Nanobody variants against an HPt domain-containing protein

The target was an HPt domain-containing protein from a Rhodospirillaceae bacterium: MASEPGPAIDLDHLGIYTQGNRDLELELLTMFLPNAQGYVDAMAEQAEVVHDSEAWWMSAHSLKGVSLGVGAGQLAELAEAAELLRDGAAHRRQEQIAALRSALERVRRFVAELG

The starting binder was this nanobody, numbered sequentially along its chain: EVQLVESGGGLVQPGGSLRLSCTTSTSLSNVNLLGWYRQAPGKQRELVASIVLSGKTAYADSMKGRFTISRDNARNTVFLEMNNLTTEDTAVYYCNALIFGSSSPGFDYWGQGTQVTVSS

This is the structural model for those sequences.
């Protein structure tokens, strides 16, 4: 079986910006969640359009960048995998969207438990 | 590409005050977190103060009560007002901006830093 995913958010990585300040962590992650959701929602819409996959790749690339930034390692890995599906089969893209949504929900629960 | 330019550092006596400025090349309404950090020789860079888009602020414990972060959205400028300085405040001070949703994949931007030296 695949190895277990890392923590939903690597707080040590996020500590570069927060140095463990919980209020700052919560504010930053609360702004991150709708941004990340927006990219996943855009990708879901773009997965229905099979041709030019530039929009798909741009959304996946952006999601990877912000996820790495806040320490959302699983989400970043799945976004990178999504980049590789730019010319992939529609069912692969749909499977990837489901995985991304699940990973984003993990982050959402993590943030709810922090607060 | 977002640019940050710090100014206002210099030499000051213990007990003195300085006001640091950081001007950004983008509207502050686009910046999710603004922060001042410092790095003394031989030490790790540490948070001094930060302000999020909502206006909430946070301060490192040793700066609480002495330092104030603020911003002027009309001038795209964030400030750090430092009072009652001691030699332990000697460091290079850096401005930092975190931006989600940037068209470039970068999410954090750093200025070049401004030196603050507290010496009698």
């Amino acid at each position: 079986m695949a190895s277990e995913p890392g923590p939903a958010i690597d707080l040590d990585h996020l500590g570069i910006y927060t140095q463990g300040n919980r209020d700052l962590e919560l504010e930053l992650l609360t702004m991150f969640l709708p941004n990340a959701q927006g990219y996943v929602d855009a990708m879901a819409e773009q997965a229905e359009v099979v041709h030019d996959s530039e929009a798909w790749w741009m959304s996946a690339h952006s999601l990877k960048g912000v996820s790495l930034g806040v320490g959302a390692g699983q989400l970043a890995e799945l976004a990178e995998a999504a980049e590789l599906l730019r010319d992939g089969a529609a069912h692969r893209r749909q499977e990837q969207i489901a995985a991304l949504r699940s990973a984003l929900e993990r982050v959402r629960r993590f943030v709810a438990e922090l607060g | 590409e977002v640019q940050l330019v710090e100014s206002g550092g210099g030499l000051v006596q213990p007990g003195g005050s300085l006001r640091l400025s950081c001007t950004t090349s983008t509207s502050l309404s686009n910046v999710n977190l603004l922060g001042w950090y410092r790095q003394a020789p031989g030490k790790q860079r540490e948070l001094v103060a930060s302000i999020v888009l909502s206006g909430k602020t946070a301060y490192a414990d040793s700066m609480k009560g002495r330092f104030t972060i603020s911003r002027d959205n009309a001038r795209n400028t964030v400030f750090l007002e430092m009072n009652n300085l001691t030699t332990e405040d000697t460091a290079v001070y850096y401005c930092n901006a975190l931006i989600f949703g940037s068209s470039s994949p970068g999410f954090d931007y750093w200025g070049q830093g401004t030196q603050v030296t507290v010496s009698s």

Every structure here was predicted and every outcome inferred from those predictions, with nothing measured.

1. We began with the binder replacement S103R, at a CDR3 serine that had no steady contact with the target. The target was predicted to be held about as tightly as by the reference, meaning the best design so far, here the starting one. The arginine only grazed target M58 and S62, apparently too little to matter, and was not kept.

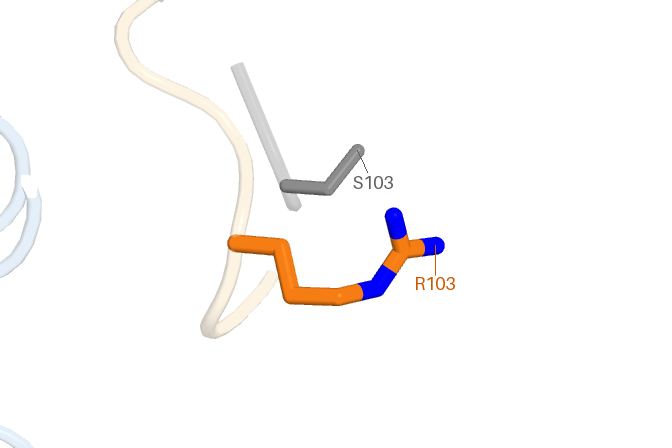
S103R, with the old binder laid onto the new pose, the old side chain gray, the new one orange, and no target residue (otherwise blue) near enough to draw. The close-ups each come from a single predicted structure, whose polar contacts are dashed; the discussion ignores those that don't recur across predictions.

2. N96D put a charge on a CDR3 position at the fringe of target Y17. It made little difference to predicted binding, and the reference stood. Aspartate brushed Y17 just as lightly, perhaps because it has nearly the shape of asparagine.

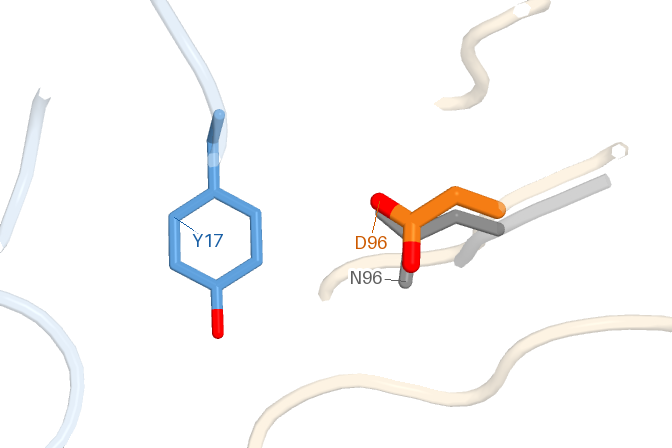
N96D beside target Y17.

3. L98V shortened a CDR3 side chain that rested against target Y17 and L28. Given this replacement, the binder was expected to bind better, and the variant became the reference. Valine kept Y17 and let go of L28, while binder S50 gained a hydrogen bond to the Y17 backbone, and the backbone of binder S54 gained one to target E27. A compact, beta-branched residue may have let the surrounding surface settle more favorably.

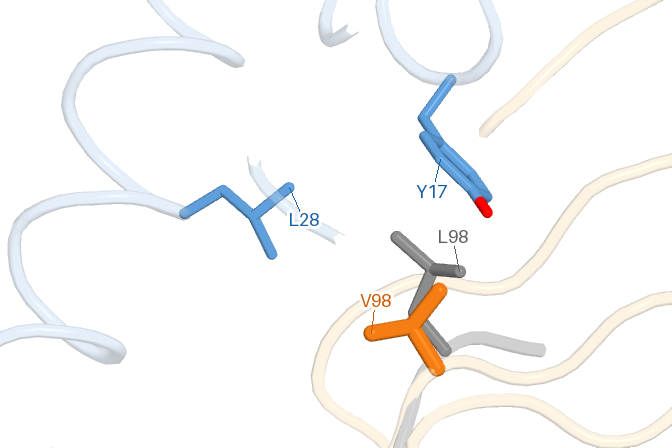
L98V with target Y17 and L28.

4. G101N added a side chain to a CDR3 glycine whose backbone hydrogen-bonded to target Y39. So edited, the binder was predicted to bind about as strongly, and the reference was unchanged. Asparagine only skimmed target N35 and Y39, but the backbone of binder F100 took up a bond to Y39, which may have evened the exchange.

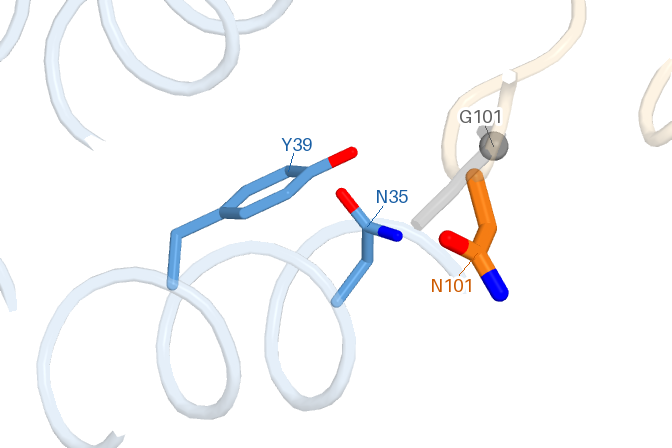
G101N with target N35 and Y39.

5. S50E/S54L/S103E replaced three serines. In CDR2, S50 had bonded to the backbone of target Y17 and S54 to target E27, while S103 had no steady partner. With all three adopted, the modelled hold on the target was far weaker, and the variant was dropped. The binder sat differently, with its E50 forming a salt bridge to target K64 but lying near the like charge of target E80. Neither L54 nor E103 found a lasting contact. Losing the CDR2 hydrogen bonds may have unseated it, though no single replacement could be blamed.

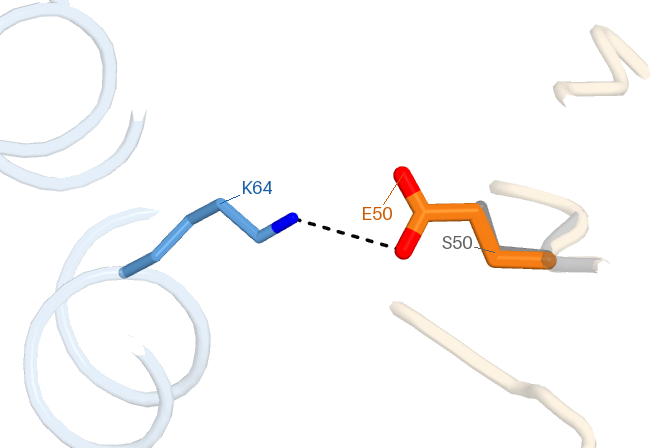
S50E with target K64, the old binder laid onto the new pose.

6. N32M/L33S changed CDR1, where N32 lay against target M31 and L33 against target Y17 and L28. The pair was predicted to impair binding severely and was discarded. Methionine still met M31, but serine scarcely reached L28, so lost hydrophobic packing at position 33 was a plausible cause, though not an isolated one.

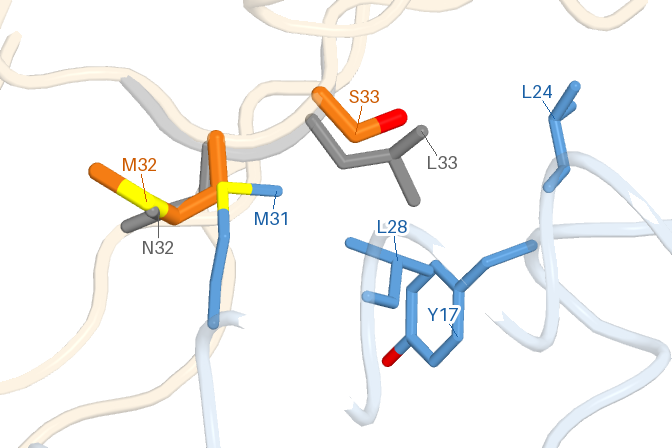
N32M/L33S with target Y17, L24, L28 and M31.

7. P105I replaced the CDR3 proline that leaned on target H61. Given isoleucine, the binder was expected to bind worse, so proline stayed. The new residue made no steady contact, and binder Y37, S50 and S54 each lost a hydrogen bond. A bulky, branched side chain may have suited this stretch of the loop poorly.

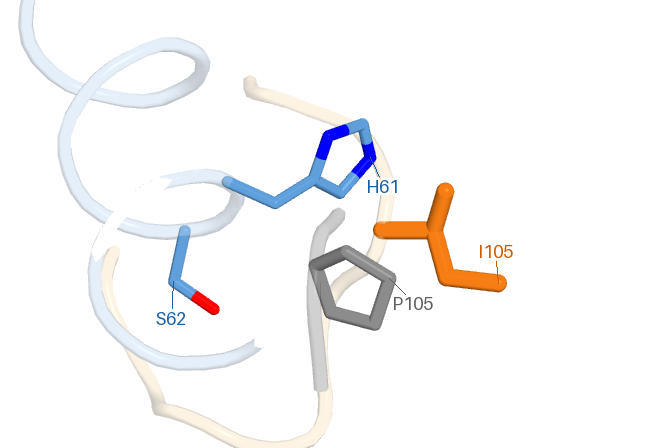
P105I with target H61 and S62.

8. V52H altered a CDR2 valine nestled against target L24 and E27. Edited this way, the binder was computed to bind much less strongly, and the variant was set aside. Histidine hydrogen-bonded to E27 and touched target M31, but left L24, and binder Y37 and S50 lost their bonds to the target backbone. The larger ring seemed to shift its neighbors at a cost the new bond could not repay.

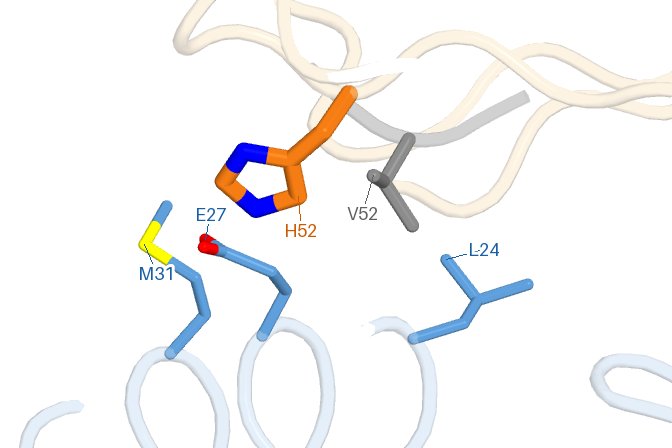
V52H with target L24, E27 and M31.

9. N96S trimmed the CDR3 asparagine that grazed target Y17. With serine adopted, the target was predicted to be held more weakly, and the reference remained. Serine had no steady partner, binder L33 and S50 lost their contacts with Y17, and binder Y37 moved its hydrogen bond from the backbone of target I16 to that of Y17. The effect was presumably indirect, since so faint an original contact hardly explained it.

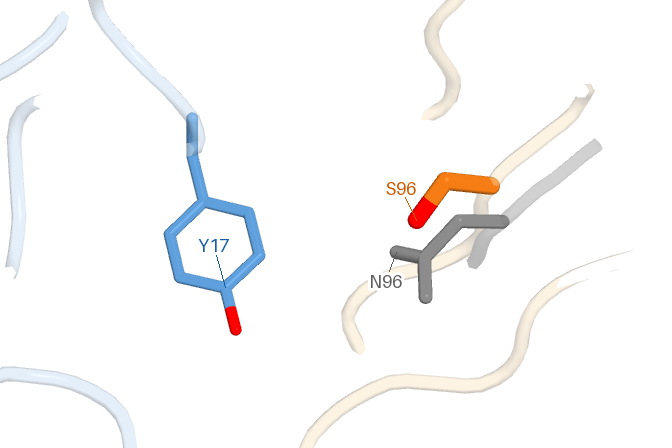
N96S beside target Y17.

10. S54V removed the hydroxyl from a CDR2 serine that bonded to target E27 through both side chain and backbone. It was computed to impair binding and was not carried forward. Valine lost both bonds and merely brushed target M31, suggesting that a small polar residue suited this spot beside a carboxylate better than a greasy one.

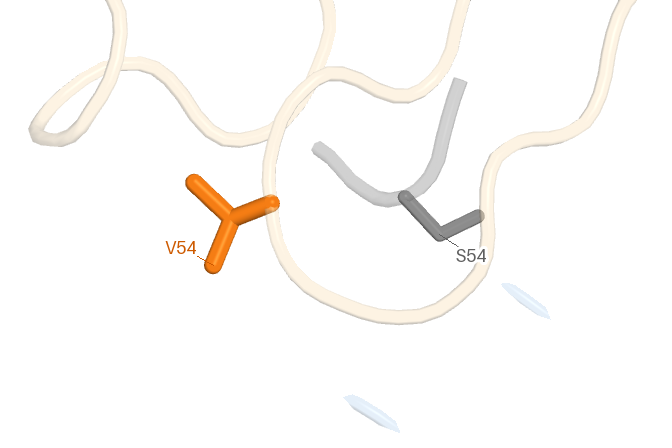
S54V, the old binder laid onto the new pose, with no target residue near enough to draw.

11. K56Y/N96I/D108E spanned CDR2 and CDR3. K56 had rested on target D23, N96 had skimmed target Y17, and D108 had hydrogen-bonded to that tyrosine. Given all three, the binder was expected to bind worse, and none was kept. Its Y56 covered target D23 and L24, I96 and E108 both pressed on Y17, and E108 retained the hydrogen bond. Binder A58 lost target N21, but the otherwise richer contacts offered no clear explanation.

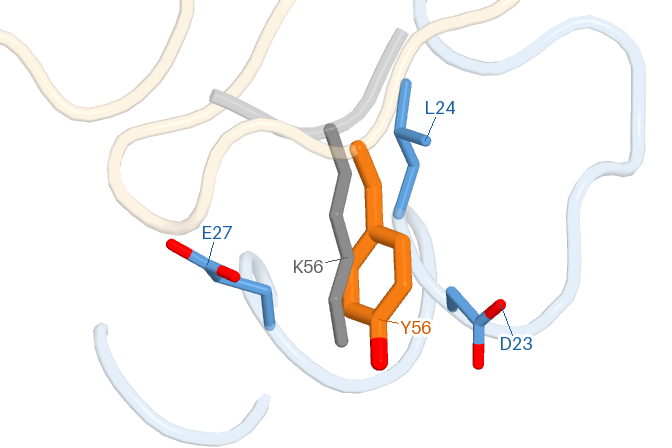
K56Y with target D23, L24 and E27.

12. L33A/F100Y changed the leucine on target Y17 and L28, together with a CDR3 phenylalanine lodged among target L28, M31, F32, N35, V66 and V70. The edited binder was predicted to bind less strongly, so the reference held. Tyrosine kept most of that packing and hydrogen-bonded to the L28 backbone, whereas alanine hardly reached L28. As in variant 6, shrinking position 33 may have left a gap, although the two replacements were not tested apart.

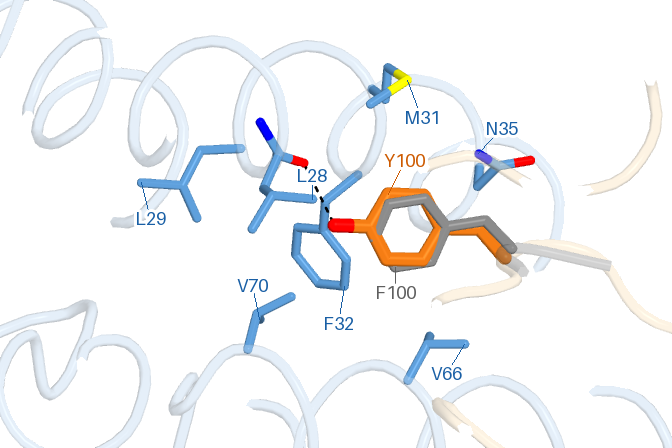
F100Y with target L28, L29, M31, F32, N35, V66 and V70.

13. F107Y/D108E enlarged two CDR3 residues, F107 lying on target V66 and G69 and D108 bonding to target Y17. With the pair adopted, the computed grip on the target was weaker, and both were left behind. Tyrosine added target G65 and glutamate kept its bond, but binder Y37 lost its bond to target I16, and binder A58 slid from target N21 to T18. The extra length may have nudged the binder out of register.

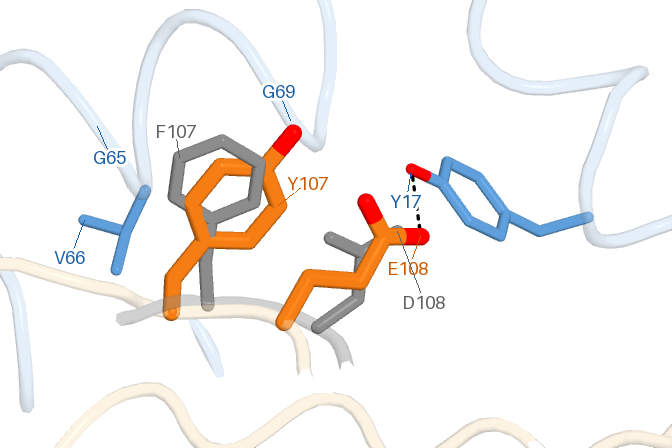
F107Y/D108E with target Y17, G65, V66 and G69.

14. S50N replaced the CDR2 serine bonded to the backbone of target Y17. It was predicted to weaken binding, and serine was retained. Asparagine made the same bond, yet binder Y37 and A58 lost their contacts with target I16 and N21 respectively. Making that bond with a longer side chain perhaps displaced the neighbors.

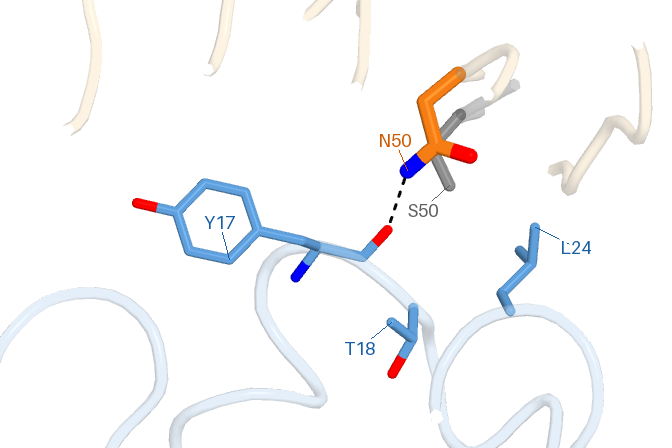
S50N with target Y17, T18 and L24.

15. In V52K/A58H/S102M, the valine had touched target L24 and E27, the CDR2 alanine had touched target N21, and the CDR3 serine had grazed target Y39. Given these, the binder was expected to bind far worse, and they were dropped. Lysine formed a salt bridge with E27, histidine met N21 and L24, and methionine only skimmed target Y39 and S62. Binder Y37 and S50 lost their bonds to the target backbone, as in variant 8, which was consistent with crowding around position 52.

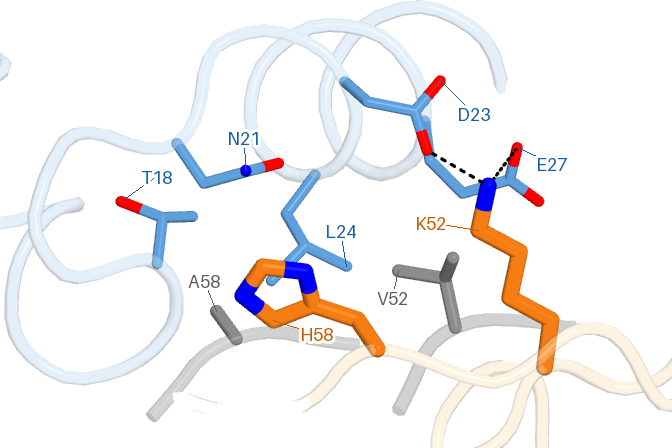
V52K/A58H with target T18, N21, D23, L24 and E27.

16. S50L/V52L/F107Y changed the serine bonded to target Y17, the valine on target L24 and E27, and the phenylalanine on target V66 and G69. So edited, the binder was predicted to bind far less strongly, and the reference stayed. The variant could not be placed reliably on the target, so its contacts were unknown. Leucine's side chain cannot make serine's hydrogen bond, and added bulk in CDR2 may also have contributed.

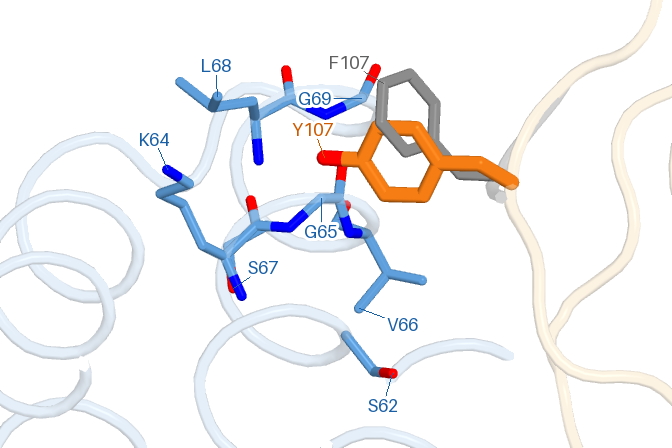
F107Y with target S62 and K64 through G69, the variant laid onto the earlier design's pose.

17. L33F put an aromatic ring in place of the CDR1 leucine on target Y17 and L28. With it adopted, the target was modelled as held far more weakly, and leucine remained. Phenylalanine kept only L28, while binder V52 lost target L24 and binder S50 lost its bond to Y17. Taken with the serine and alanine variants, this suggested a space sized for leucine.

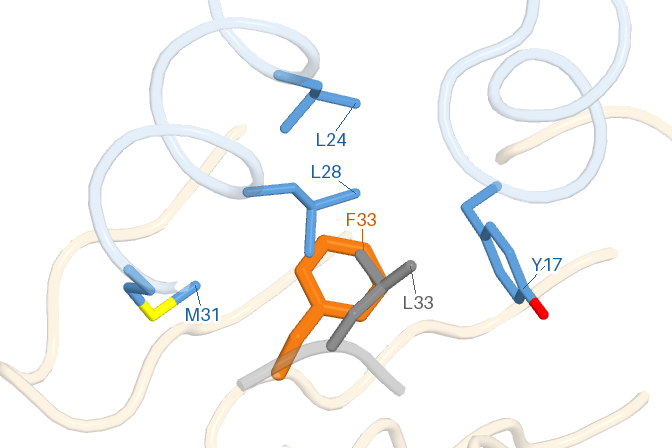
L33F with target Y17, L24, L28 and M31.

18. S103G/P105G removed two CDR3 side chains, the serine with no steady partner and the proline on target H61. The pair was predicted to improve binding, and this variant became the reference. The G103 backbone now hydrogen-bonded to target Y39 and S62, the G105 backbone to S62, and the backbone of binder F100 to Y39. Glycine's flexibility may have let the main chain approach these hydroxyls, though neither replacement could be credited alone.

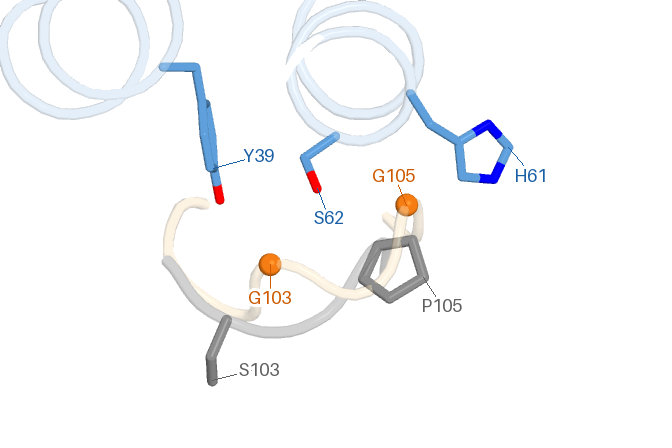
S103G/P105G with target Y39, H61 and S62.

19. V98I/F100Y/G101N changed three CDR3 residues. V98 had rested on target Y17, F100 had sat among target L28, M31, F32, N35, V66 and V70, and G101 had brushed target N35 and Y39. Given all three, the binder was expected to bind better, and the variant became the reference. Isoleucine, still beta-branched, reached both Y17 and L28. Tyrosine added a hydrogen bond to the L28 backbone, and asparagine remained peripheral. Fuller packing and the new bond may together have outweighed the loss of binder S54's bond to target E27.

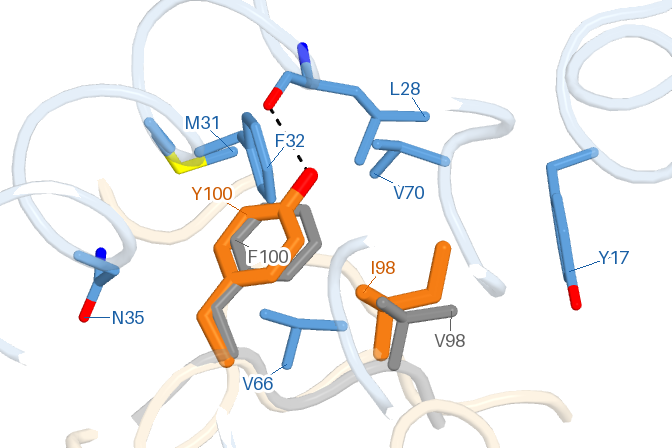
V98I/F100Y with target Y17, L28, M31, F32, N35, V66 and V70.

That variant was the best overall. It carried L98I/F100Y/G101N/S103G/P105G relative to the start and was predicted to bind far better, with a confidently modelled interface. Its sequence was: EVQLVESGGGLVQPGGSLRLSCTTSTSLSNVNLLGWYRQAPGKQRELVASIVLSGKTAYADSMKGRFTISRDNARNTVFLEMNNLTTEDTAVYYCNAIIYNSGSGGFDYWGQGTQVTVSS

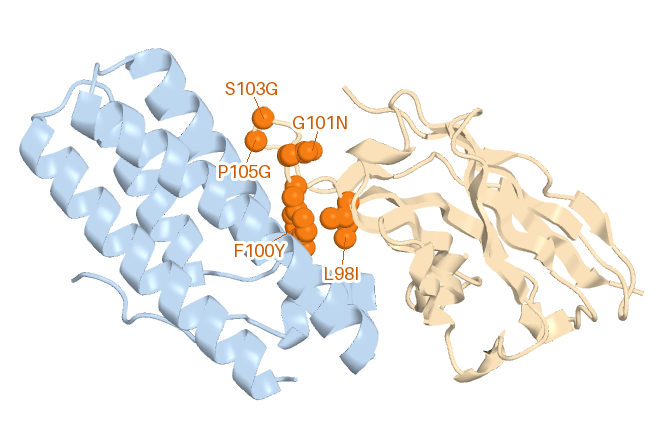
The whole final complex, with the target pale blue, the binder pale orange, and side chains that differ from the start as orange spheres.

So what did this target want from a binder? The predictions favored an aromatic residue at binder position 100, set among target M31, F32, N35, V66 and V70, with tyrosine also able to bond to the target backbone. They favored enclosing target Y17 with binder Y37, F107, W110, a hydrogen-bonding D108 and a beta-branched hydrophobic residue at 98. Along the target helix from L24 to M31, they preferred leucine at binder position 33 and a compact valine at 52, with binder K56 pairing with target E27. Small serines suited positions 50 and 54, and glycines together at 103 and 105 appeared to bring the CDR3 backbone to target Y39 and S62.

The predictions disfavored resizing binder position 33, adding bulk at 50 or 52, a hydrophobic residue at 54, serine at 96 and isoleucine at 105. A new hydrogen bond or salt bridge was not enough by itself, as several variants gained one and still lost predicted affinity while the contacts around it shifted.